# Shaping a minibinder for a plant ADP-ribosyl cyclase

The target is a rosid ADP-ribosyl cyclase/cyclic ADP-ribose hydrolase, possibly a single domain of it.

Target sequence: MASSSSLKASSSTSNCDGNNYHVFLSFRGEDTRRTFTSHLYANLVARGIHTFRDDEELEKGGDIASNLSRAIEESKIFIIIFSEHYADSKWCLNELVKIIDCMTEKKSVVLPVFYHVEPTDVRNQGGSFEDAFLEHAKDADQEKKKTIETWKNALKTAANLSGYHLQNQ

Starting minibinder: QNKKTKEEQIIFPIVAWVELHIYFKRVGDLSNEEVKKMLDYFAKKDLPVPFAKMFRAAKNLEDAKKVFEIAKAEYDKQ

Predicted structure:
Amino acid sequence: MASSSSLKASSSTSNCDGNNYHVFLSFRGEDTRRTFTSHLYANLVARGIHTFRDDEELEKGGDIASNLSRAIEESKIFIIIFSEHYADSKWCLNELVKIIDCMTEKKSVVLPVFYHVEPTDVRNQGGSFEDAFLEHAKDADQEKKKTIETWKNALKTAANLSGYHLQNQ
Amino acid sequence: QNKKTKEEQIIFPIVAWVELHIYFKRVGDLSNEEVKKMLDYFAKKDLPVPFAKMFRAAKNLEDAKKVFEIAKAEYDKQ
Repeated sequence: MASSSSLKASSSTSNCDGNNYHVFLSFRGEDTRRTFTSHLYANLVARGIHTFRDDEELEKGGDIASNLSRAIEESKIFIIIFSEHYADSKWCLNELVKIIDCMTEKKSVVLPVFYHVEPTDVRNQGGSFEDAFLEHAKDADQEKKKTIETWKNALKTAANLSGYHLQNQ
Repeated sequence: QNKKTKEEQIIFPIVAWVELHIYFKRVGDLSNEEVKKMLDYFAKKDLPVPFAKMFRAAKNLEDAKKVFEIAKAEYDKQ
């Protein structure tokens, strides 16, 4: 609690300081961090657009769940970069559910990007998404089965939105 | 023809799409749903960067709507 004192002390823990993100990028770092996502991020930042990049390094440090929830609540635009290993990550899937909830409450707009994956595979859990859900379903108890259905419904909702498709060659 | 990478072909339209969303929200008191409808119209098209600059120069909602109609008319020609 070192520095207390200023007008920023009114927020809860350290704060988000009043910066509102315009854009939140949801992506699987293993797939796109060094390529598509970095290029998109750089272009957004170059235009002065406040952009949150949900990176694997943020998943390791600090109170990630609280920072992530706050970043989602503050963002106006969500860009979801679906890629081959996106659904392998429970963090990405849980994040997607929160993003769809924000969209349903009409607080935000969601733009899906299908990066070398087919929209129908995201919508219907085919291809690499099928493999991911077979793994999630192993030995799943009843609570996990409900979570899996929630993830699948969020994917279907996101895949039905207008967006951009970078097709396989 | 591969003047741009396939990634660049969608990054630039995405950035322009974001700029349009920001401008419509700032100049117009439009609901998120109204802005989404306008942006969905442009999501299937390559929105040129010059139109994004024209939206940034708009002084009020009426000017922003005029820029939108110019952009729509130009895309409808293509």

All structures and binding changes described here were predicted by computation, not measured.

## The core face of the first helix

The first variant, I11V/F12Y/V15A/V18Q, was far inferior to the starting design by the score. It had no reliable docked structure. Originally, binder I11 lay against target F36, H39, L40 and N43, V15 against N43, L44 and R47, and V18 against V23, L44, I49 and I77, while F12 only grazed N43. Shrinking side chains and putting a polar amide in a greasy patch probably hurt, though no single change can be blamed.

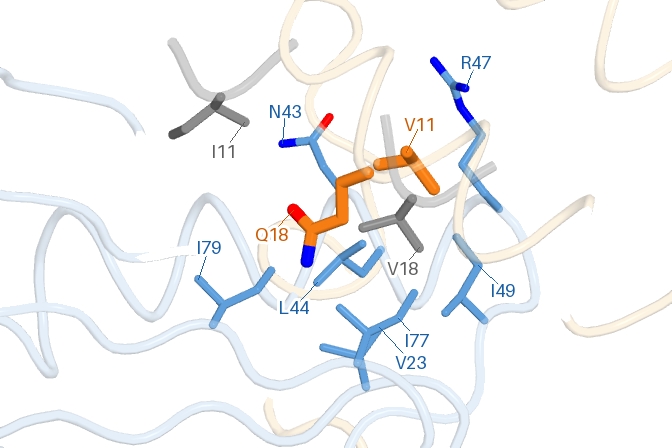
V18Q and I11V overlaid on the earlier pose near target V23, N43, L44 and I49, with old side chains gray, new ones orange and target residues blue. Dashes in these pictures mark polar contacts in a single prediction; only those that persist from model to model count as bonds in the text.

With E7Y/I14R/H21D/E33F, computed binding dropped steeply, again without a trustworthy pose. Binder E7 had hydrogen-bonded to target H39 and Y115, I14 had nestled among L40, L111 and Y164, and H21 had touched I77 and V109. E33 had no lasting partner. Burying charge at 14 and 21 was a plausible cause, since nonpolar neighbors cannot replace the water a charged group gives up.

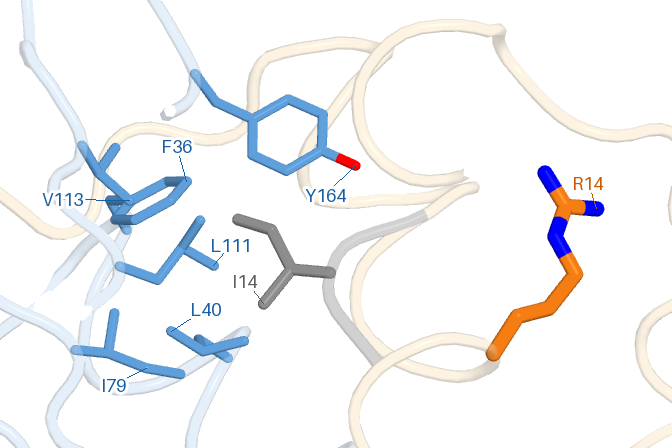
I14R overlaid on the earlier pose among target L40, L111, V113 and Y164.

## The second helix and the neighboring strands

A43M was expected to be a stronger binder and became the incumbent. The alanine, on the binder's second helix, had hardly reached target Y164, whereas methionine rested against it. A long, flexible, nonpolar side chain suits an aromatic surface, which likely explained the gain. It came even though binder V18 lost touch with target V23 and I77, and binder R56 approached the similarly charged target R47.

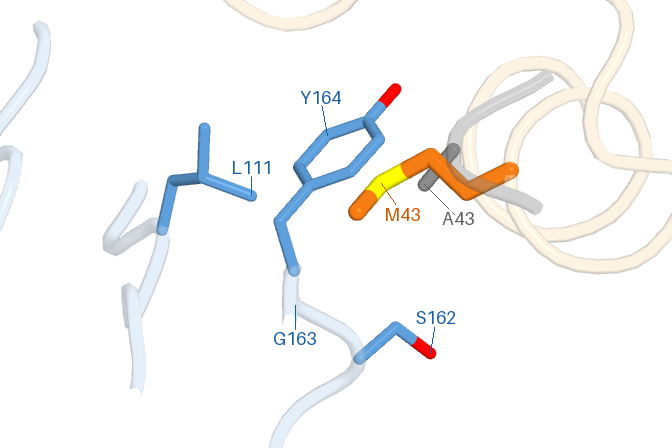
A43M beside target L111, S162, G163 and Y164.

E7I/W17I/V18F/N32S scored far below the new incumbent and could not be docked with confidence. Isoleucine could not make binder E7's hydrogen bonds, and it offered much less surface than W17 had spread over target I77, V109 and L111. Phenylalanine may have crowded V18's site by target L44 and I49, while N32 had only brushed the target. These effects could not be separated.

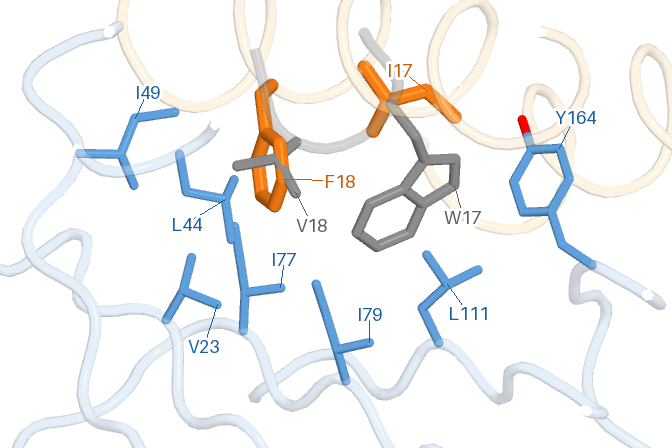
V18F and W17I overlaid on the earlier pose near target L44, I49, I77 and L111.

## Around the rim

P13A left computed binding about level, so the incumbent stayed. Alanine touched target Y164 as proline had, suggesting that a compact side chain sufficed. The pose shifted, with binder E7 reaching target L166 and binder H21 leaving target I77.

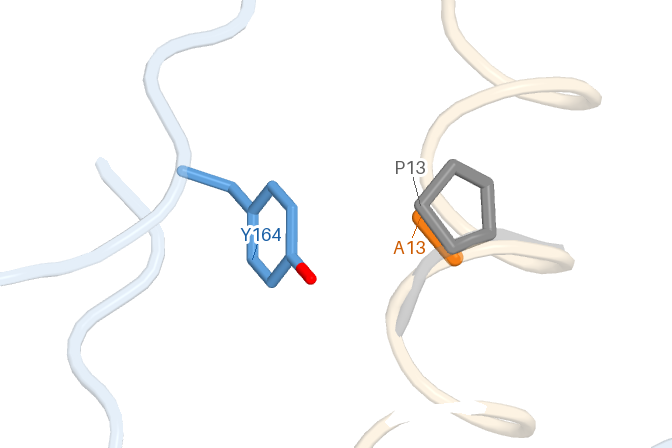
P13A next to target Y164.

The score was also essentially unmoved by F12H, which was not kept. Both rings merely skimmed target N43, so the more polar histidine apparently had little to gain or lose.

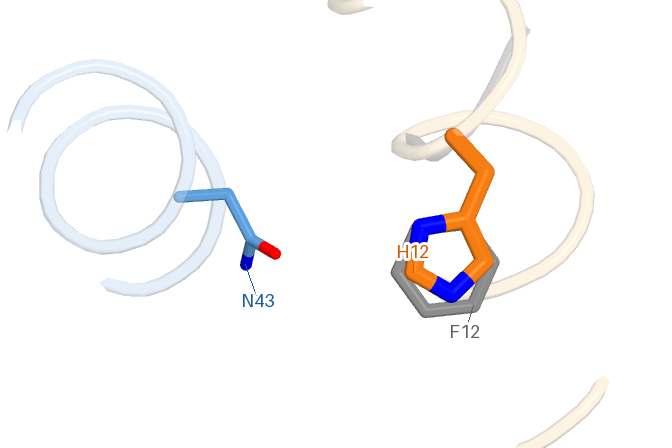
F12H near target N43.

I10V was expected to bind about as well as the incumbent and was set aside. Binder I10 had touched target L166, and valine added F36 and Y164. Binder M43 also gained a backbone hydrogen bond with target Y164, yet the longer contact list brought no clear benefit.

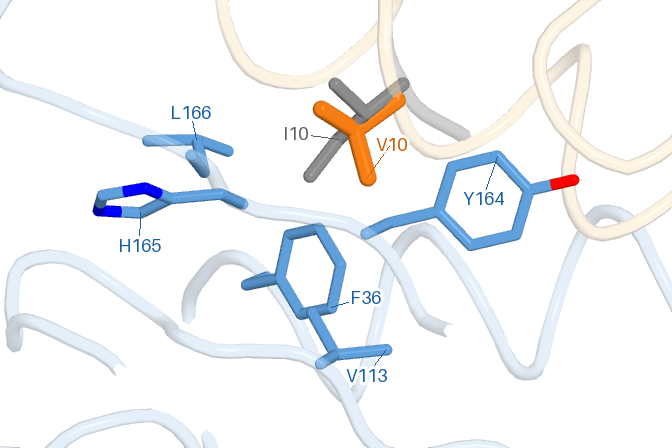
I10V among target F36, Y164 and L166.

N32Q was neither superior nor inferior by the score and was dropped. Binder N32 had brushed target K107 and S108, while the longer glutamine hydrogen-bonded to the backbone of V110 in a shifted pose. Such a bond may do little more than replace one to water.

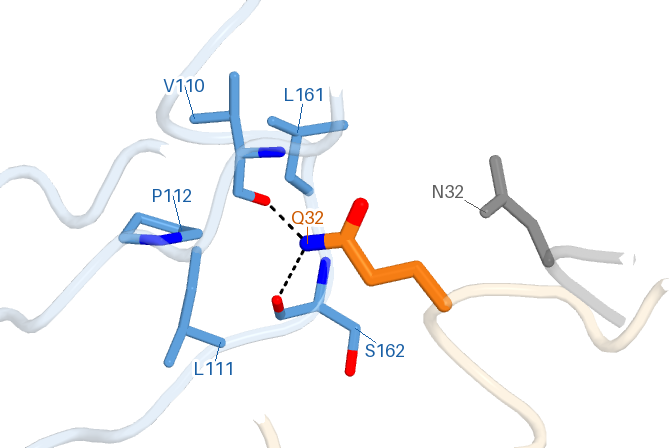
N32Q near target V110, L111 and P112, with the old binder overlaid on the new pose.

Computed binding held steady with D40E, leaving the incumbent in place. Binder D40 had hydrogen-bonded to target S162, which glutamate only grazed. That bond seemed dispensable, although binder V18 regaining target V23 could have offset its loss.

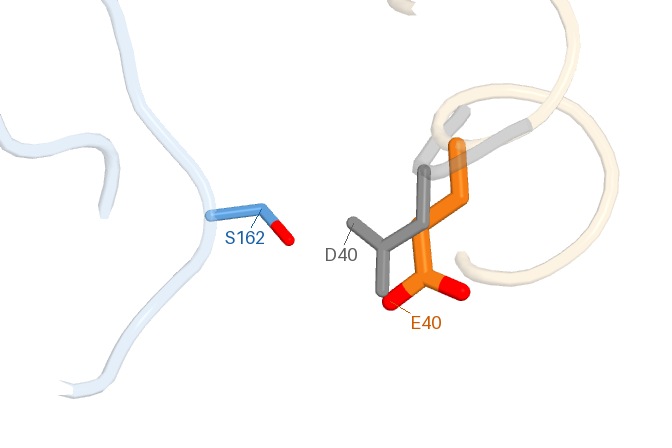
D40E beside target S162.

## The connecting loop and the far end of the first helix

G28S sent computed binding sharply up and joined A43M in the incumbent. Neither residue at this binder loop position made lasting contact with the target. Elsewhere, binder V18 recovered target V23 and I77, and binder E33 formed a salt bridge with target K106. Serine permits fewer backbone shapes than glycine and may have steadied the helices, but direct contacts did not explain the gain.

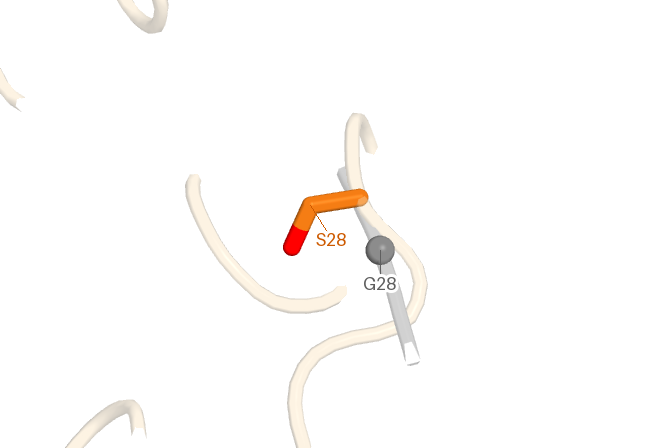
G28S, with no target residue close enough to be drawn.

K3Y/W17F/H21Y/N32D proved superior by the score, and all four changes were carried forward. Binder H21 had by then touched only target I77, whereas tyrosine spanned the target's own Y21, K76, I77 and V109. Binder F17 kept tryptophan's contacts with target V109 and L111 but gave up I77. Position 3 stayed clear of the target, and D32 made only glancing contact. Binder M43 also reached target L111, while the E33 salt bridge vanished. The broader ring at 21 was an attractive explanation, but it was never tested alone.

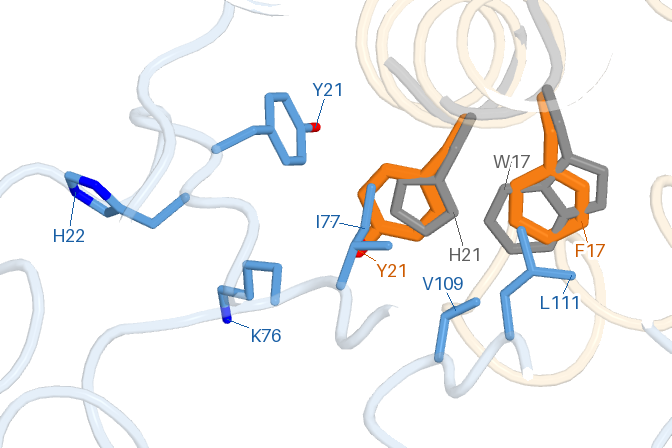
H21Y and W17F against target Y21, K76, I77, V109 and L111.

Tried on this incumbent, I10V made no real difference to the score and was not adopted. Isoleucine had been barely within reach of target Y164 and L166, and valine settled against F36 and L166. Either branched side chain appeared adequate.

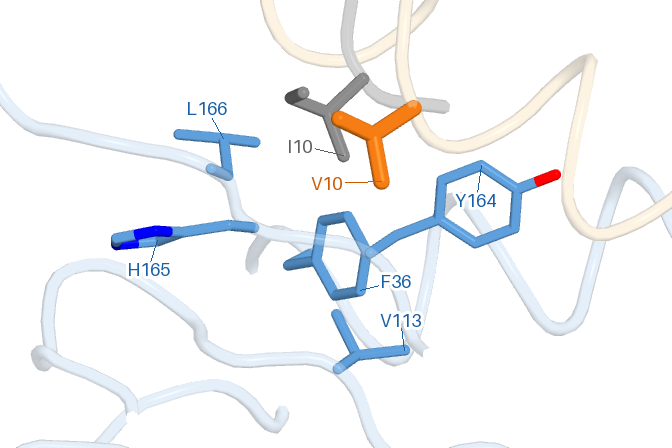
I10V near target F36, Y164 and L166.

K25D was expected to be a much weaker binder and was discarded. Binder K25 had lain against target Y21. Aspartate traded that contact for a salt bridge with target K76, and binder I14 lost target V113. Lysine's long hydrocarbon stem can cover an aromatic ring, and that was probably worth more than an exposed ion pair.

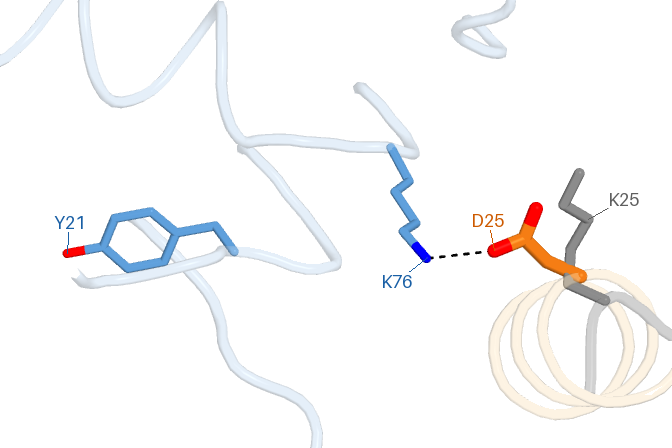
K25D near target Y21 and K76.

## The Y164 and V109 surfaces

Computed binding went down with E8S/F12Y/P13W/E19Q, so the incumbent remained. Binder W13 touched target L111 as well as Y164, but the pose moved: binder I14 and M43 both lost Y164, and I14 also lost V113. Q19 gave up glutamate's salt bridge with target R47, while S8 and Y12 had no stable partners. The bulky tryptophan may have displaced its neighbors, though the lost charge pair could equally have mattered.

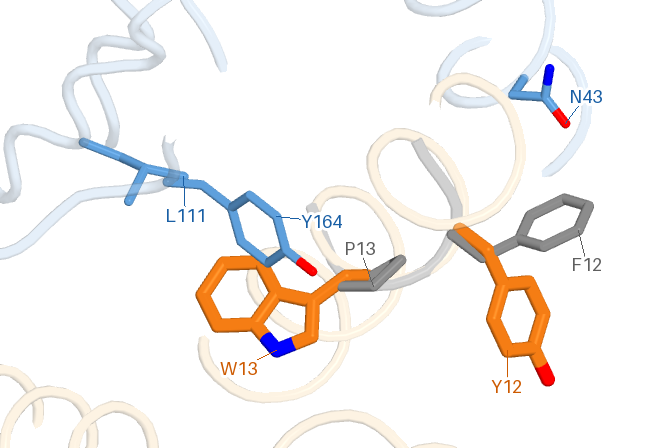
P13W and F12Y near target N43, L111 and Y164.

On its own, P13V was far inferior by the score and was rejected. Valine failed to keep proline's contact with target Y164, binder I14 lost that ring too, and binder M43 left target S162. Since alanine had been tolerated on an earlier incumbent, proline itself seemed unnecessary. Valine's branching near the backbone may have fitted this spot poorly.

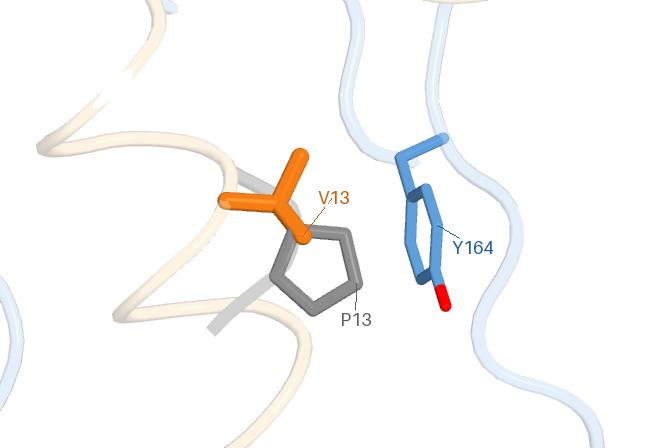
P13V beside target Y164.

K36L was expected to be a weaker binder and was not retained. Leucine touched target V109 as lysine had, but binder Y21 lost V109 and binder I14 lost target V113. The greasier side chain seemingly disturbed nearby packing, although the contacts did not show how.

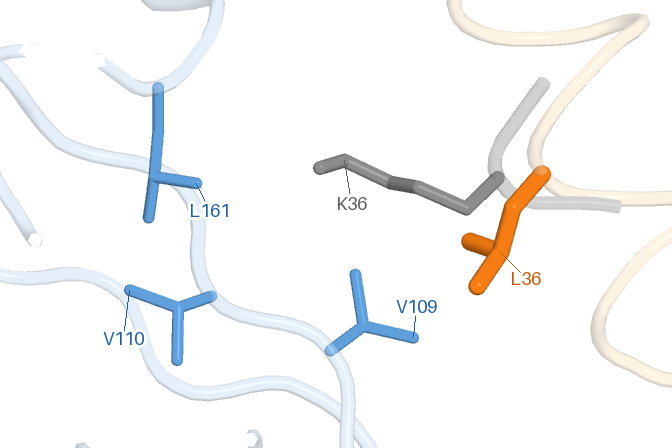
K36L near target V109, V110 and L161.

## The whole interface

The best design overall carried K3Y/W17F/H21Y/G28S/N32D/A43M. It had a confident modelled interface and was expected to be a much stronger binder than the start.

Final sequence: QNYKTKEEQIIFPIVAFVELYIYFKRVSDLSDEEVKKMLDYFMKKDLPVPFAKMFRAAKNLEDAKKVFEIAKAEYDKQ

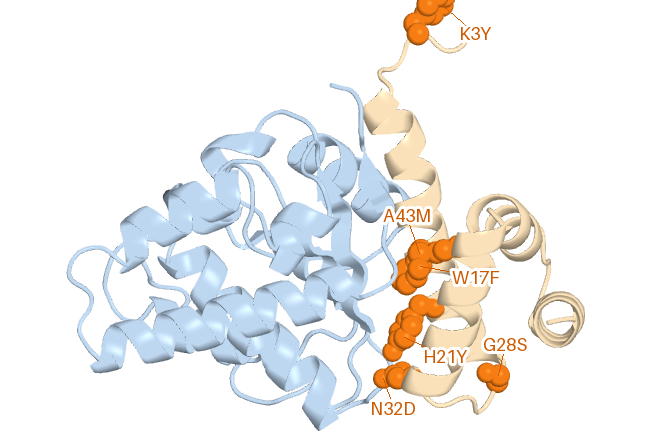
The final complex, with the target pale blue, the binder pale orange and the changed side chains as orange spheres.

The predictions favor a nonpolar stripe along the binder's first helix. I11, I14, V15 and V18 cover a surface that includes target F36, L40, L44, I49, I77 and L111, and aromatic rings at 17 and 21 extend the coverage over V109. At the edges, binder E7 hydrogen-bonds to target Y115, E19 pairs with target R47, and K25 lies against target Y21. Support for the stripe and the two glutamates comes from contacts and grouped changes only.

Single changes favor a long nonpolar side chain at binder position 43 against target Y164, serine at 28, proline or alanine at 13, and lysine at 25 and 36. Positions 10, 12, 32 and 40 tolerated the swaps tried there individually.

The predictions argue against valine at 13, aspartate at 25, leucine at 36 and, less certainly, polar or resized side chains in the stripe. Above all, they favor preserving close nonpolar packing, especially around binder I14, over adding a hydrogen bond or salt bridge at the rim.